Biochemist: How does a nanobody grip a surface where greasy side chains such as tryptophan and isoleucine lie beside a cluster of charges? Burying the first is favorable, but the second needs polar partners.

Structural biologist: That is the problem posed by this site on molybdopterin-guanine dinucleotide biosynthesis protein A from Nitrosomonadales. All structures and outcomes here come from computation, not experiment.

Biochemist: The target sequence is: MRATTNTEQNQAAGIIPWRVLKVNALPVFQLSVQFIDGTEGIVDMAAFLRRDCGIFESLRDAGMFSTAHIENGAVTWENGLDLAPDRMYDELQNAEVYVVR

The starting nanobody, our first reference, is: QVQLQESGGGLVQPGGSLRLSCAASGSTVSDYPMGWYRQAPGKQREQVATISSYGRTAYADSVKGRFTISRDNAKNTVYLQMNSLKPEDTAVYYCNAENYGGIRGYQESWGQGTQVTVSS

Structure prediction before any mutation:
């Protein structure tokens, strides 16, 4: 556990700072995220999901939204949708909450 | 789907400079985090420099202070300015773009690579 986890985390932290390490789905369509450099914040998707959001409409289902996990350093859902982690990272450098538009 | 083409590689003496170009087509370079990777013979591909869609940059420690990544949106091109080149920088350099938020999920695009050789 320690060796594998440390190696993966250390390599990611040394190159790209906007890789997401952890995510937790929260009510009401919010995500708690932690990046590999220790940056933390809230990603608020409620407004985005209420409007015409195209392929992301499936995330209006709380069951699907709650499947949020990390793949390729990005928040990903079981249906294969994901969010750009670099934009998320840049927004969270100067704010505690990134409201997705 | 973005298509990437590198250019600007070549043979250069230690201490010299080169500028690599990565021309993009099929999409706009500012929509993606983009980066430069390199692979020397017998070694694994390593990330050298990256630029976010908002312009934030990051560098491998081995090139910090010598290499600069930049983007020219008018030419739809990403650059790697390489100064103070060393023999250890000899490698094939690849441009990369990461696409998120699409219908197919995460996608990577890679160029074919351009050879940089630093030798006396």
């Amino acid at each position: 556990m320690r060796a594998t986890t440390n190696t993966e985390q250390n390599q990611a932290a040394g190159i790209i700072p906007w890789r997401v390490l952890k995510v937790n789905a929260l009510p009401v369509f919010q995500l708690s995220v932690q990046f590999i450099d220790g940056t933390e914040g809230i990603v608020d998707m409620a407004a985005f999901l209420r409007r015409d959001c195209g392929i992301f409409e499936s995330l209006r289902d709380a069951g699907m939204f709650s499947t949020a996990h990390i793949e390729n350093g990005a928040v990903t859902w079981e249906n294969g949708l994901d969010l750009a982690p670099d934009r998320m990272y840049d927004e969270l450098q100067n704010a505690e909450v990134y409201v997705v538009r | 789907q973005v298509q990437l083409q590198e250019s600007g590689g070549g043979l250069v003496q230690p201490g010299g400079s080169l500028r690599l170009s990565c021309a993009a087509s099929g999409s706009t370079v500012s929509d993606y985090p983009m980066g430069w990777y390199r692979q020397a013979p017998g070694k694994q591909r390593e990330q050298v420099a990256t630029i976010s869609s908002y312009g934030r940059t990051a560098y491998a420690d081995s090139v910090k202070g010598r290499f600069t990544i930049s983007r020219d949106n008018a030419k739809n091109t990403v650059y790697l300015q390489m100064n103070s080149l060393k023999p250890e920088d000899t490698a094939v350099y690849y441009c990369n773009a990461e696409n998120y938020g699409g219908i197919r999920g995460y996608q990577e695009s890679w160029g074919q690579g351009t050879q940089v050789t630093v030798s006396s």

Numbering is sequential along each chain, not by an antibody scheme. What do Y59N and Y106A do?

Structural biologist: Predicted binding is reduced. In the binder's CDR3, Ala106 keeps the backbone hydrogen bond to target Asp82 but loses the ring's packing against target Asn72. That may be the cost, since position 59 in CDR2 only grazes the target, though the mutations come together.

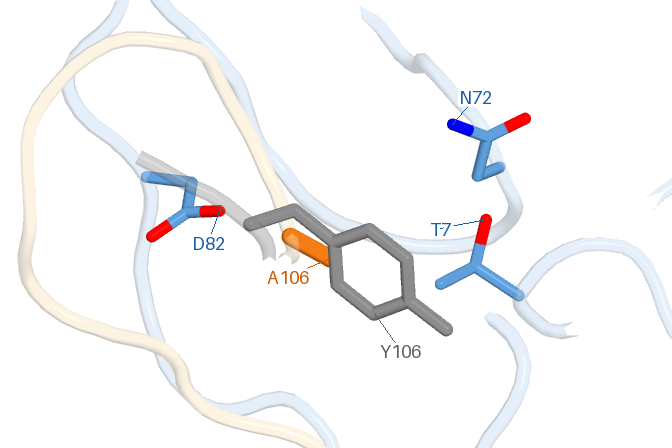
Y106A near target Asn72 and Asp82, with the old side chain gray, the new one orange and target residues blue. Dashes in these pictures mark polar contacts in a single prediction; the text follows the consensus of the predictions, so the two can differ.

Biochemist: What about Y59F with G101I?

Structural biologist: The pair is predicted to weaken binding. Phe59 stays peripheral, and Ile101 in CDR3 retains glycine's backbone hydrogen bond to target Asp82. The contacts don't explain the decline, although a branched side chain could restrict the loop.

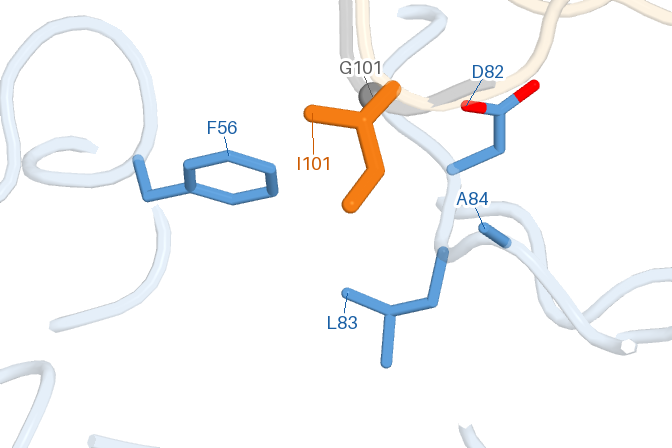
G101I beside target Phe56, Asp82, Leu83 and Ala84.

Biochemist: And T50A with Y106N?

Structural biologist: Predicted binding is weaker. Ala50 in CDR2 still lies against target Ile16 and Trp18, but Asn106 holds neither Asn72 nor Asp82, a plausible cause. Binder Ile103 also shifts from target Ile55 to Leu81.

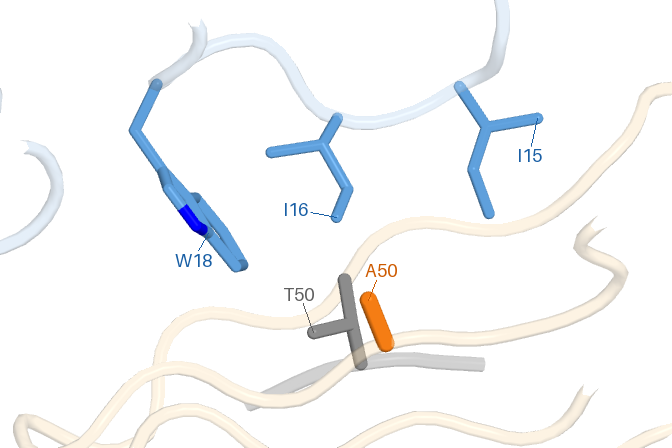
T50A with target Ile15, Ile16 and Trp18.

Biochemist: How do N99R and I103V fare, both in CDR3?

Structural biologist: Predicted binding is improved, and this becomes the reference. Val103 makes the same hydrophobic contact with target Ile55 using one carbon fewer, while position 99 has no lasting contact before or after. The contacts reveal neither the reason nor which mutation matters.

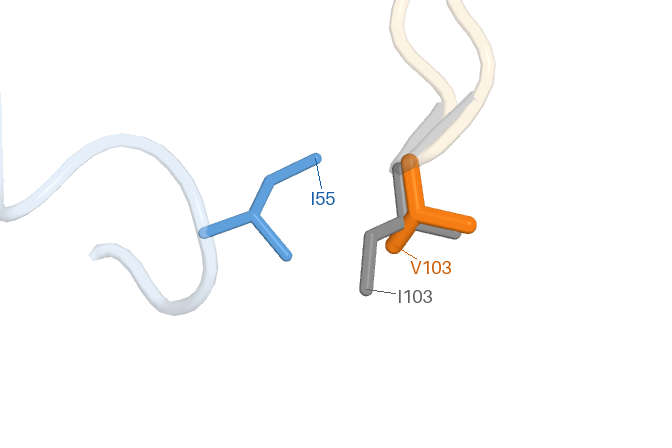
I103V next to target Ile55.

Biochemist: What follows from adding I51M and G102K?

Structural biologist: Predicted binding is essentially unchanged, so neither is kept. Binder position 51 only brushes target Trp18, and position 102 only skims target Ile55, before and after. Such marginal positions may have little to gain or lose.

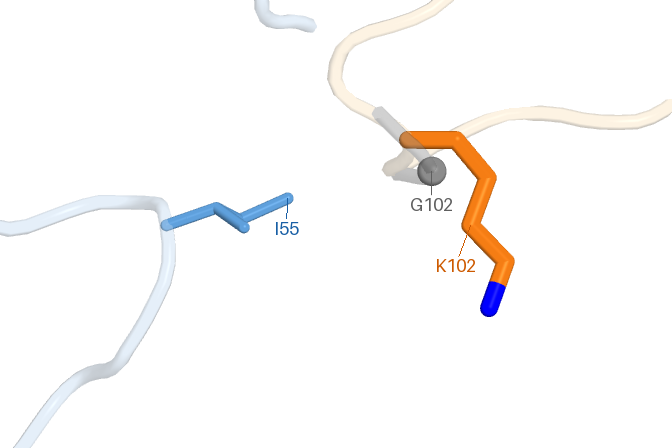
G102K near target Ile55.

Biochemist: What of P33H in CDR1 with Y54R in CDR2?

Structural biologist: This design is less likely to bind, by the model. Arg54 forms a salt bridge with target Asp90, but trades tyrosine's hydrogen bond to target Arg87 for a close approach of like charges. His33 loses proline's packing on target Trp18, and binder Val103 leaves target Ile55. Either mutation could be responsible.

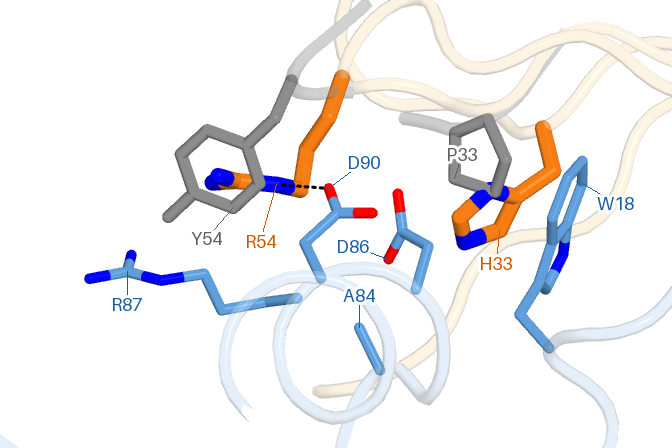
Y54R and P33H among target Trp18, Asp86, Arg87 and Asp90.

Biochemist: Suppose the step is S53Y with R56Y, both in CDR2.

Structural biologist: Predicted binding is reduced. Tyr53 reaches target Arg87 but gives up serine's side-chain hydrogen bond to Asp86. Tyr56 rests on target Pro17, whereas arginine lies along Trp18 and Tyr89 and pairs with Asp90. The new contacts apparently cannot replace the old.

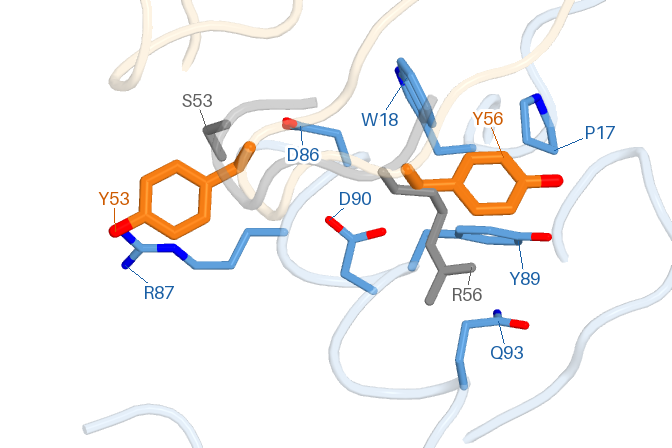
R56Y and S53Y with target Pro17, Trp18, Asp86, Arg87, Tyr89 and Asp90.

Biochemist: And T50Q with G102S?

Structural biologist: They are predicted to weaken binding. In the reference, binder Thr50 meets target Ile15, Ile16 and Trp18; Gln50 loses Ile15. A long polar side chain may suit this hydrophobic patch poorly, though Ser102, still marginal, could contribute.

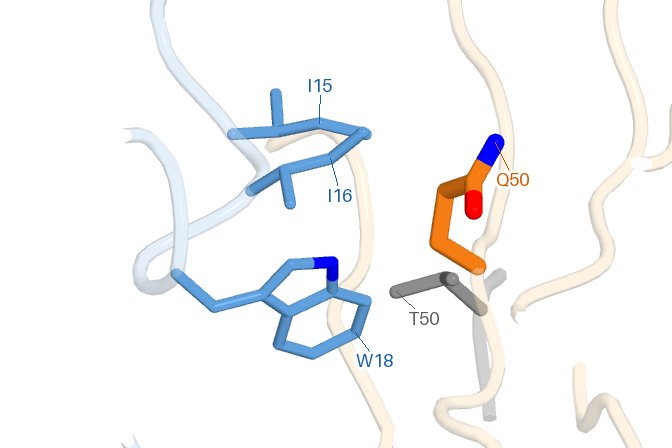
T50Q against target Ile15, Ile16 and Trp18.

Biochemist: What happens when Y54R comes with Y59T?

Structural biologist: Predicted binding is stronger, and both join the reference. Arg54 retains packing on target Arg87 and Asp90 and forms a salt bridge with Glu91, which may outweigh repulsion from Arg87. Thr59, like the tyrosine, hardly reaches target Ile15. Y54R fares differently beside P33H, so the accompanying mutation matters.

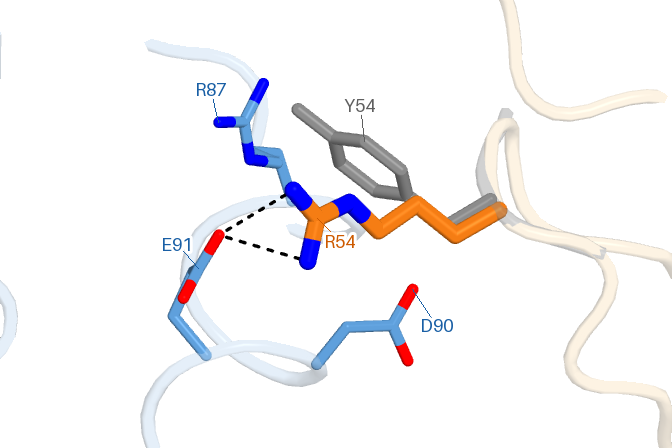
Y54R beside target Arg87, Asp90 and Glu91.

Biochemist: Then what about R54Y with G101Y?

Structural biologist: Predicted binding is greatly reduced. Tyr54 has a hydrogen bond to target Glu91 in place of the salt bridge. Tyr101 keeps its backbone bond to target Asp82, but binder Tyr106 loses its own, Tyr100 leaves target Leu83, and Val103 leaves target Ile55. Bulk at position 101 may be displacing CDR3.

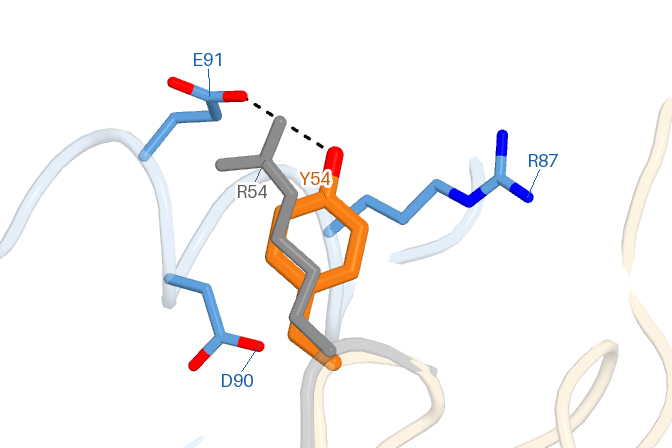
R54Y with target Arg87, Asp90 and Glu91.

Biochemist: How about S52Y and R56Q in CDR2?

Structural biologist: That design is far less likely to bind, by the model. No reliable arrangement of the complex emerges, so the new contacts are unknown. In the reference, binder Ser52 nestles against target Trp18 and Asp86 and hydrogen-bonds to Asp90. Tyrosine may crowd that space, while glutamine lacks the charge for Arg56's salt bridge.

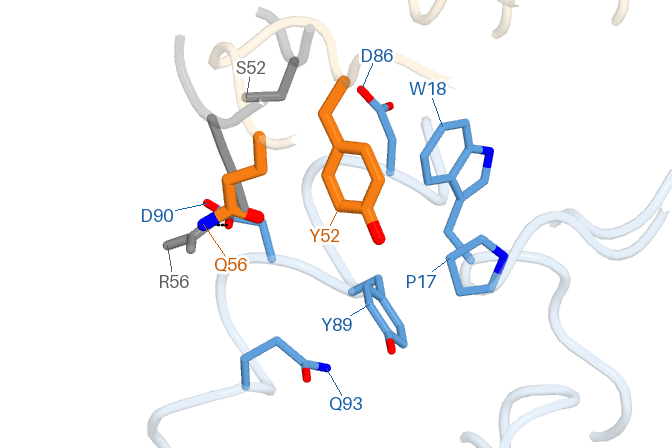
S52Y and R56Q near target Trp18, Asp86, Tyr89 and Asp90.

Biochemist: And T50F with S52F?

Structural biologist: Predicted binding is much weaker. Phe50 covers the same target residues as threonine. Phe52 adds target Pro17 and Tyr89 but cannot hydrogen-bond to Asp90, and binder Arg56 loses Tyr89. More hydrophobic contact seemingly does not make up for disturbing this mixed surface.

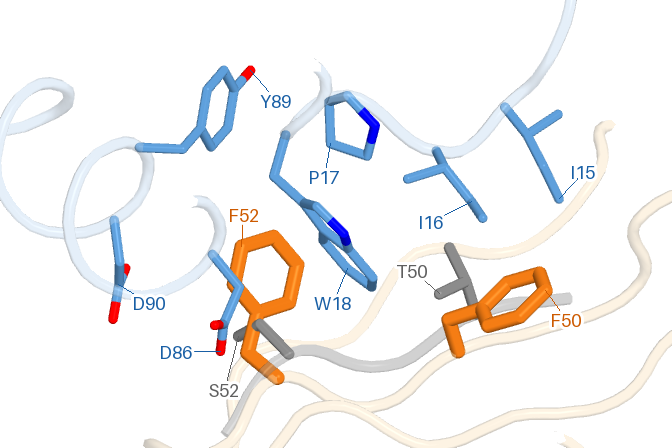
S52F and T50F with target Ile16, Pro17, Trp18, Tyr89 and Asp90.

Biochemist: What do R54L and Y100S do?

Structural biologist: They are predicted to weaken binding greatly. Binder Tyr100 in CDR3 spreads over target Ala74, Asp82, Leu83, Ala84 and Pro85, while serine reaches only Ala84. Leu54 touches target Asp90 but loses Arg87 and the Glu91 salt bridge. Both losses probably count.

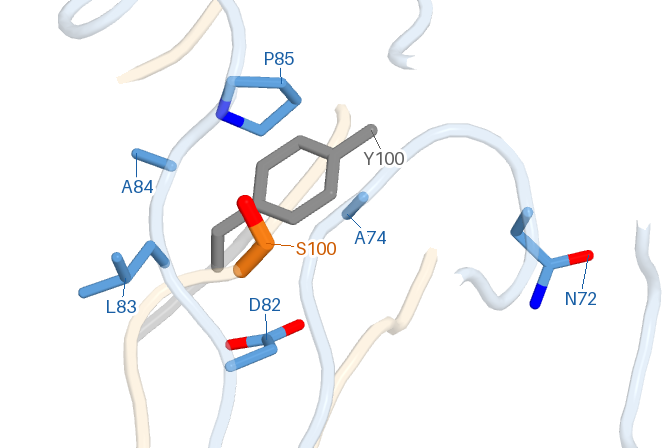
Y100S over target Ala74, Asp82, Leu83, Ala84 and Pro85.

Biochemist: And R54N with Y100V?

Structural biologist: Predicted binding is sharply reduced, and the binder cannot be placed with confidence. Presumably valine is too small to replace the ring, and neutral asparagine cannot reproduce arginine's pairing with target Glu91.

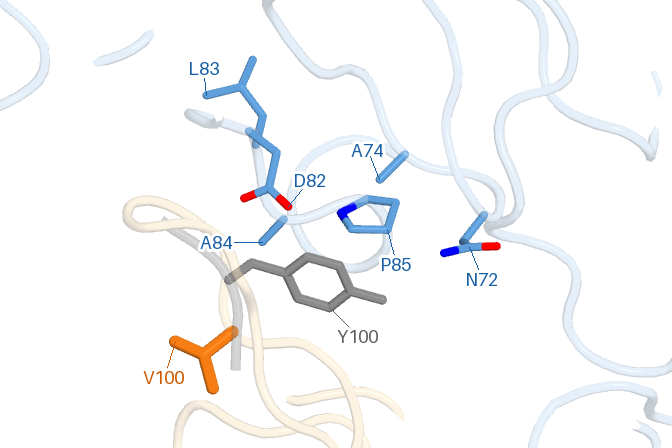
Y100V near target Ala74, Asp82, Ala84 and Pro85.

Biochemist: What about P33N with Y106H?

Structural biologist: Predicted binding is weaker. His106 preserves tyrosine's contacts with target Asn72 and Asp82. Asn33 hydrogen-bonds to target Asp86 but leaves Trp18, while binder Ser52 loses its bond to target Asp90 and Ser53 its backbone bond to Asp86. That suggests, without isolating it, that proline helps seat neighboring CDR2.

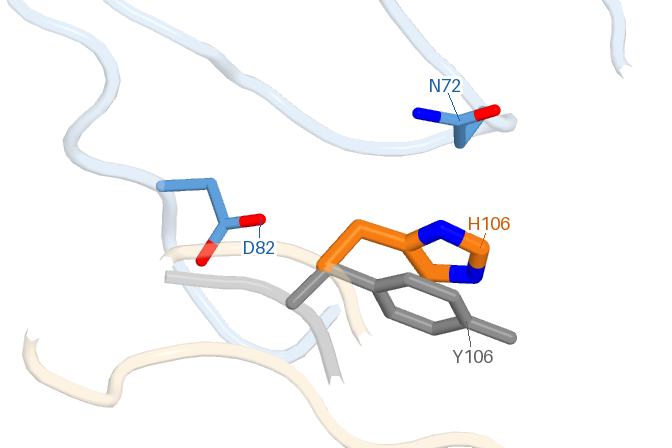
Y106H beside target Asn72 and Asp82.

Biochemist: How does the site take S53D and Y106E?

Structural biologist: By the model, this design is much less likely to bind, and its position is uncertain. In the reference, binder residues 53 and 106 hydrogen-bond to target Asp86 and Asp82 respectively, so the new carboxylates would probably meet repulsion.

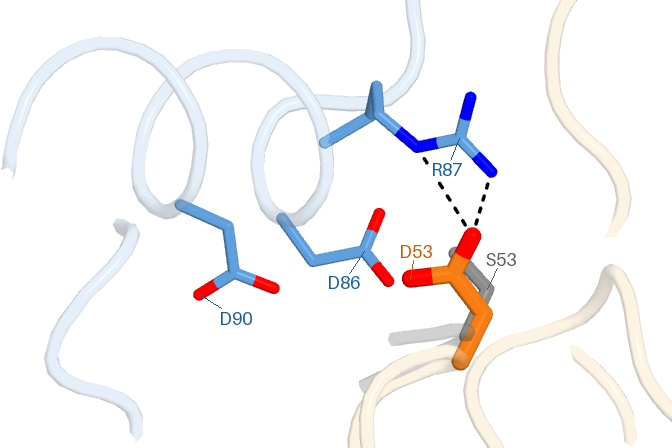
S53D near target Asp86, Arg87 and Asp90.

Biochemist: And P33N with R54Y?

Structural biologist: Predicted binding is greatly reduced. Asn33 only grazes target Trp18 and Asp86. Tyr54 hydrogen-bonds to target Arg87 but has no link to Glu91, and binder Ser52 again loses its bond to target Asp90. Disturbing both neighboring loops may compound the cost.

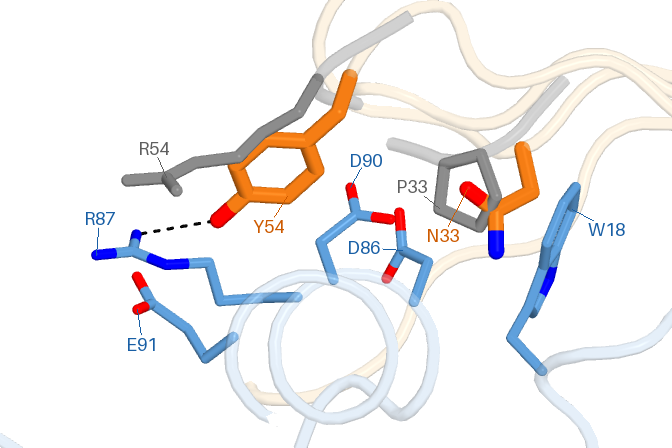
R54Y and P33N with target Trp18, Asp86, Arg87, Asp90 and Glu91.

Biochemist: Which design is best overall?

Structural biologist: The one carrying Y54R, Y59T, N99R and I103V. Its predicted binding is much stronger than at the start, and its interface is modelled confidently. Its sequence is: QVQLQESGGGLVQPGGSLRLSCAASGSTVSDYPMGWYRQAPGKQREQVATISSRGRTATADSVKGRFTISRDNAKNTVYLQMNSLKPEDTAVYYCNAERYGGVRGYQESWGQGTQVTVSS

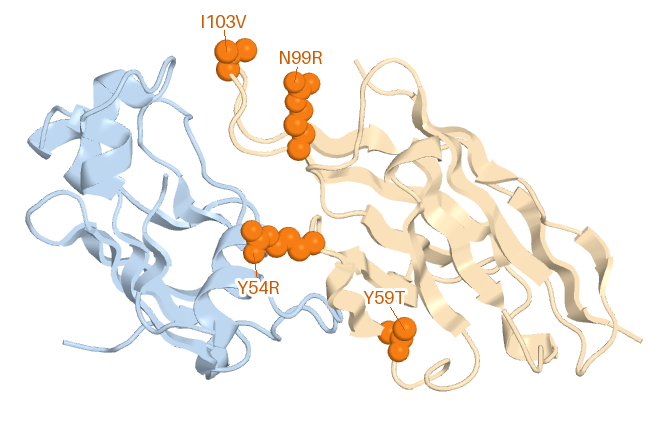
The whole final complex, with the target pale blue, the binder pale orange and side chains that differ from the start as orange spheres.

Biochemist: So what does this target want from a binder?

Structural biologist: Mutations always come in pairs here, so single-position preferences are inferences. Around target Ile15, Ile16 and Trp18, the predictions favor compact binder residues, Pro33 and Thr50, alongside framework Gln47. Facing the helix bearing target Asp86, Asp90 and Glu91, they favor small hydrogen-bond donors, Ser52 and Ser53, and long positive side chains, Arg54 and Arg56.

In CDR3, they favor a broad aromatic ring at 100, tyrosine at 106, glycine at 101 with its backbone bond to target Asp82, and a modest hydrophobic residue such as Val103 against target Ile55. Thr59 and Arg99 are retained without a clear contact role. The predictions argue against bulk at 50, 52 and 101, replacing Pro33, shrinking Tyr100, removing the arginines' charge, and placing acids opposite the target's aspartates.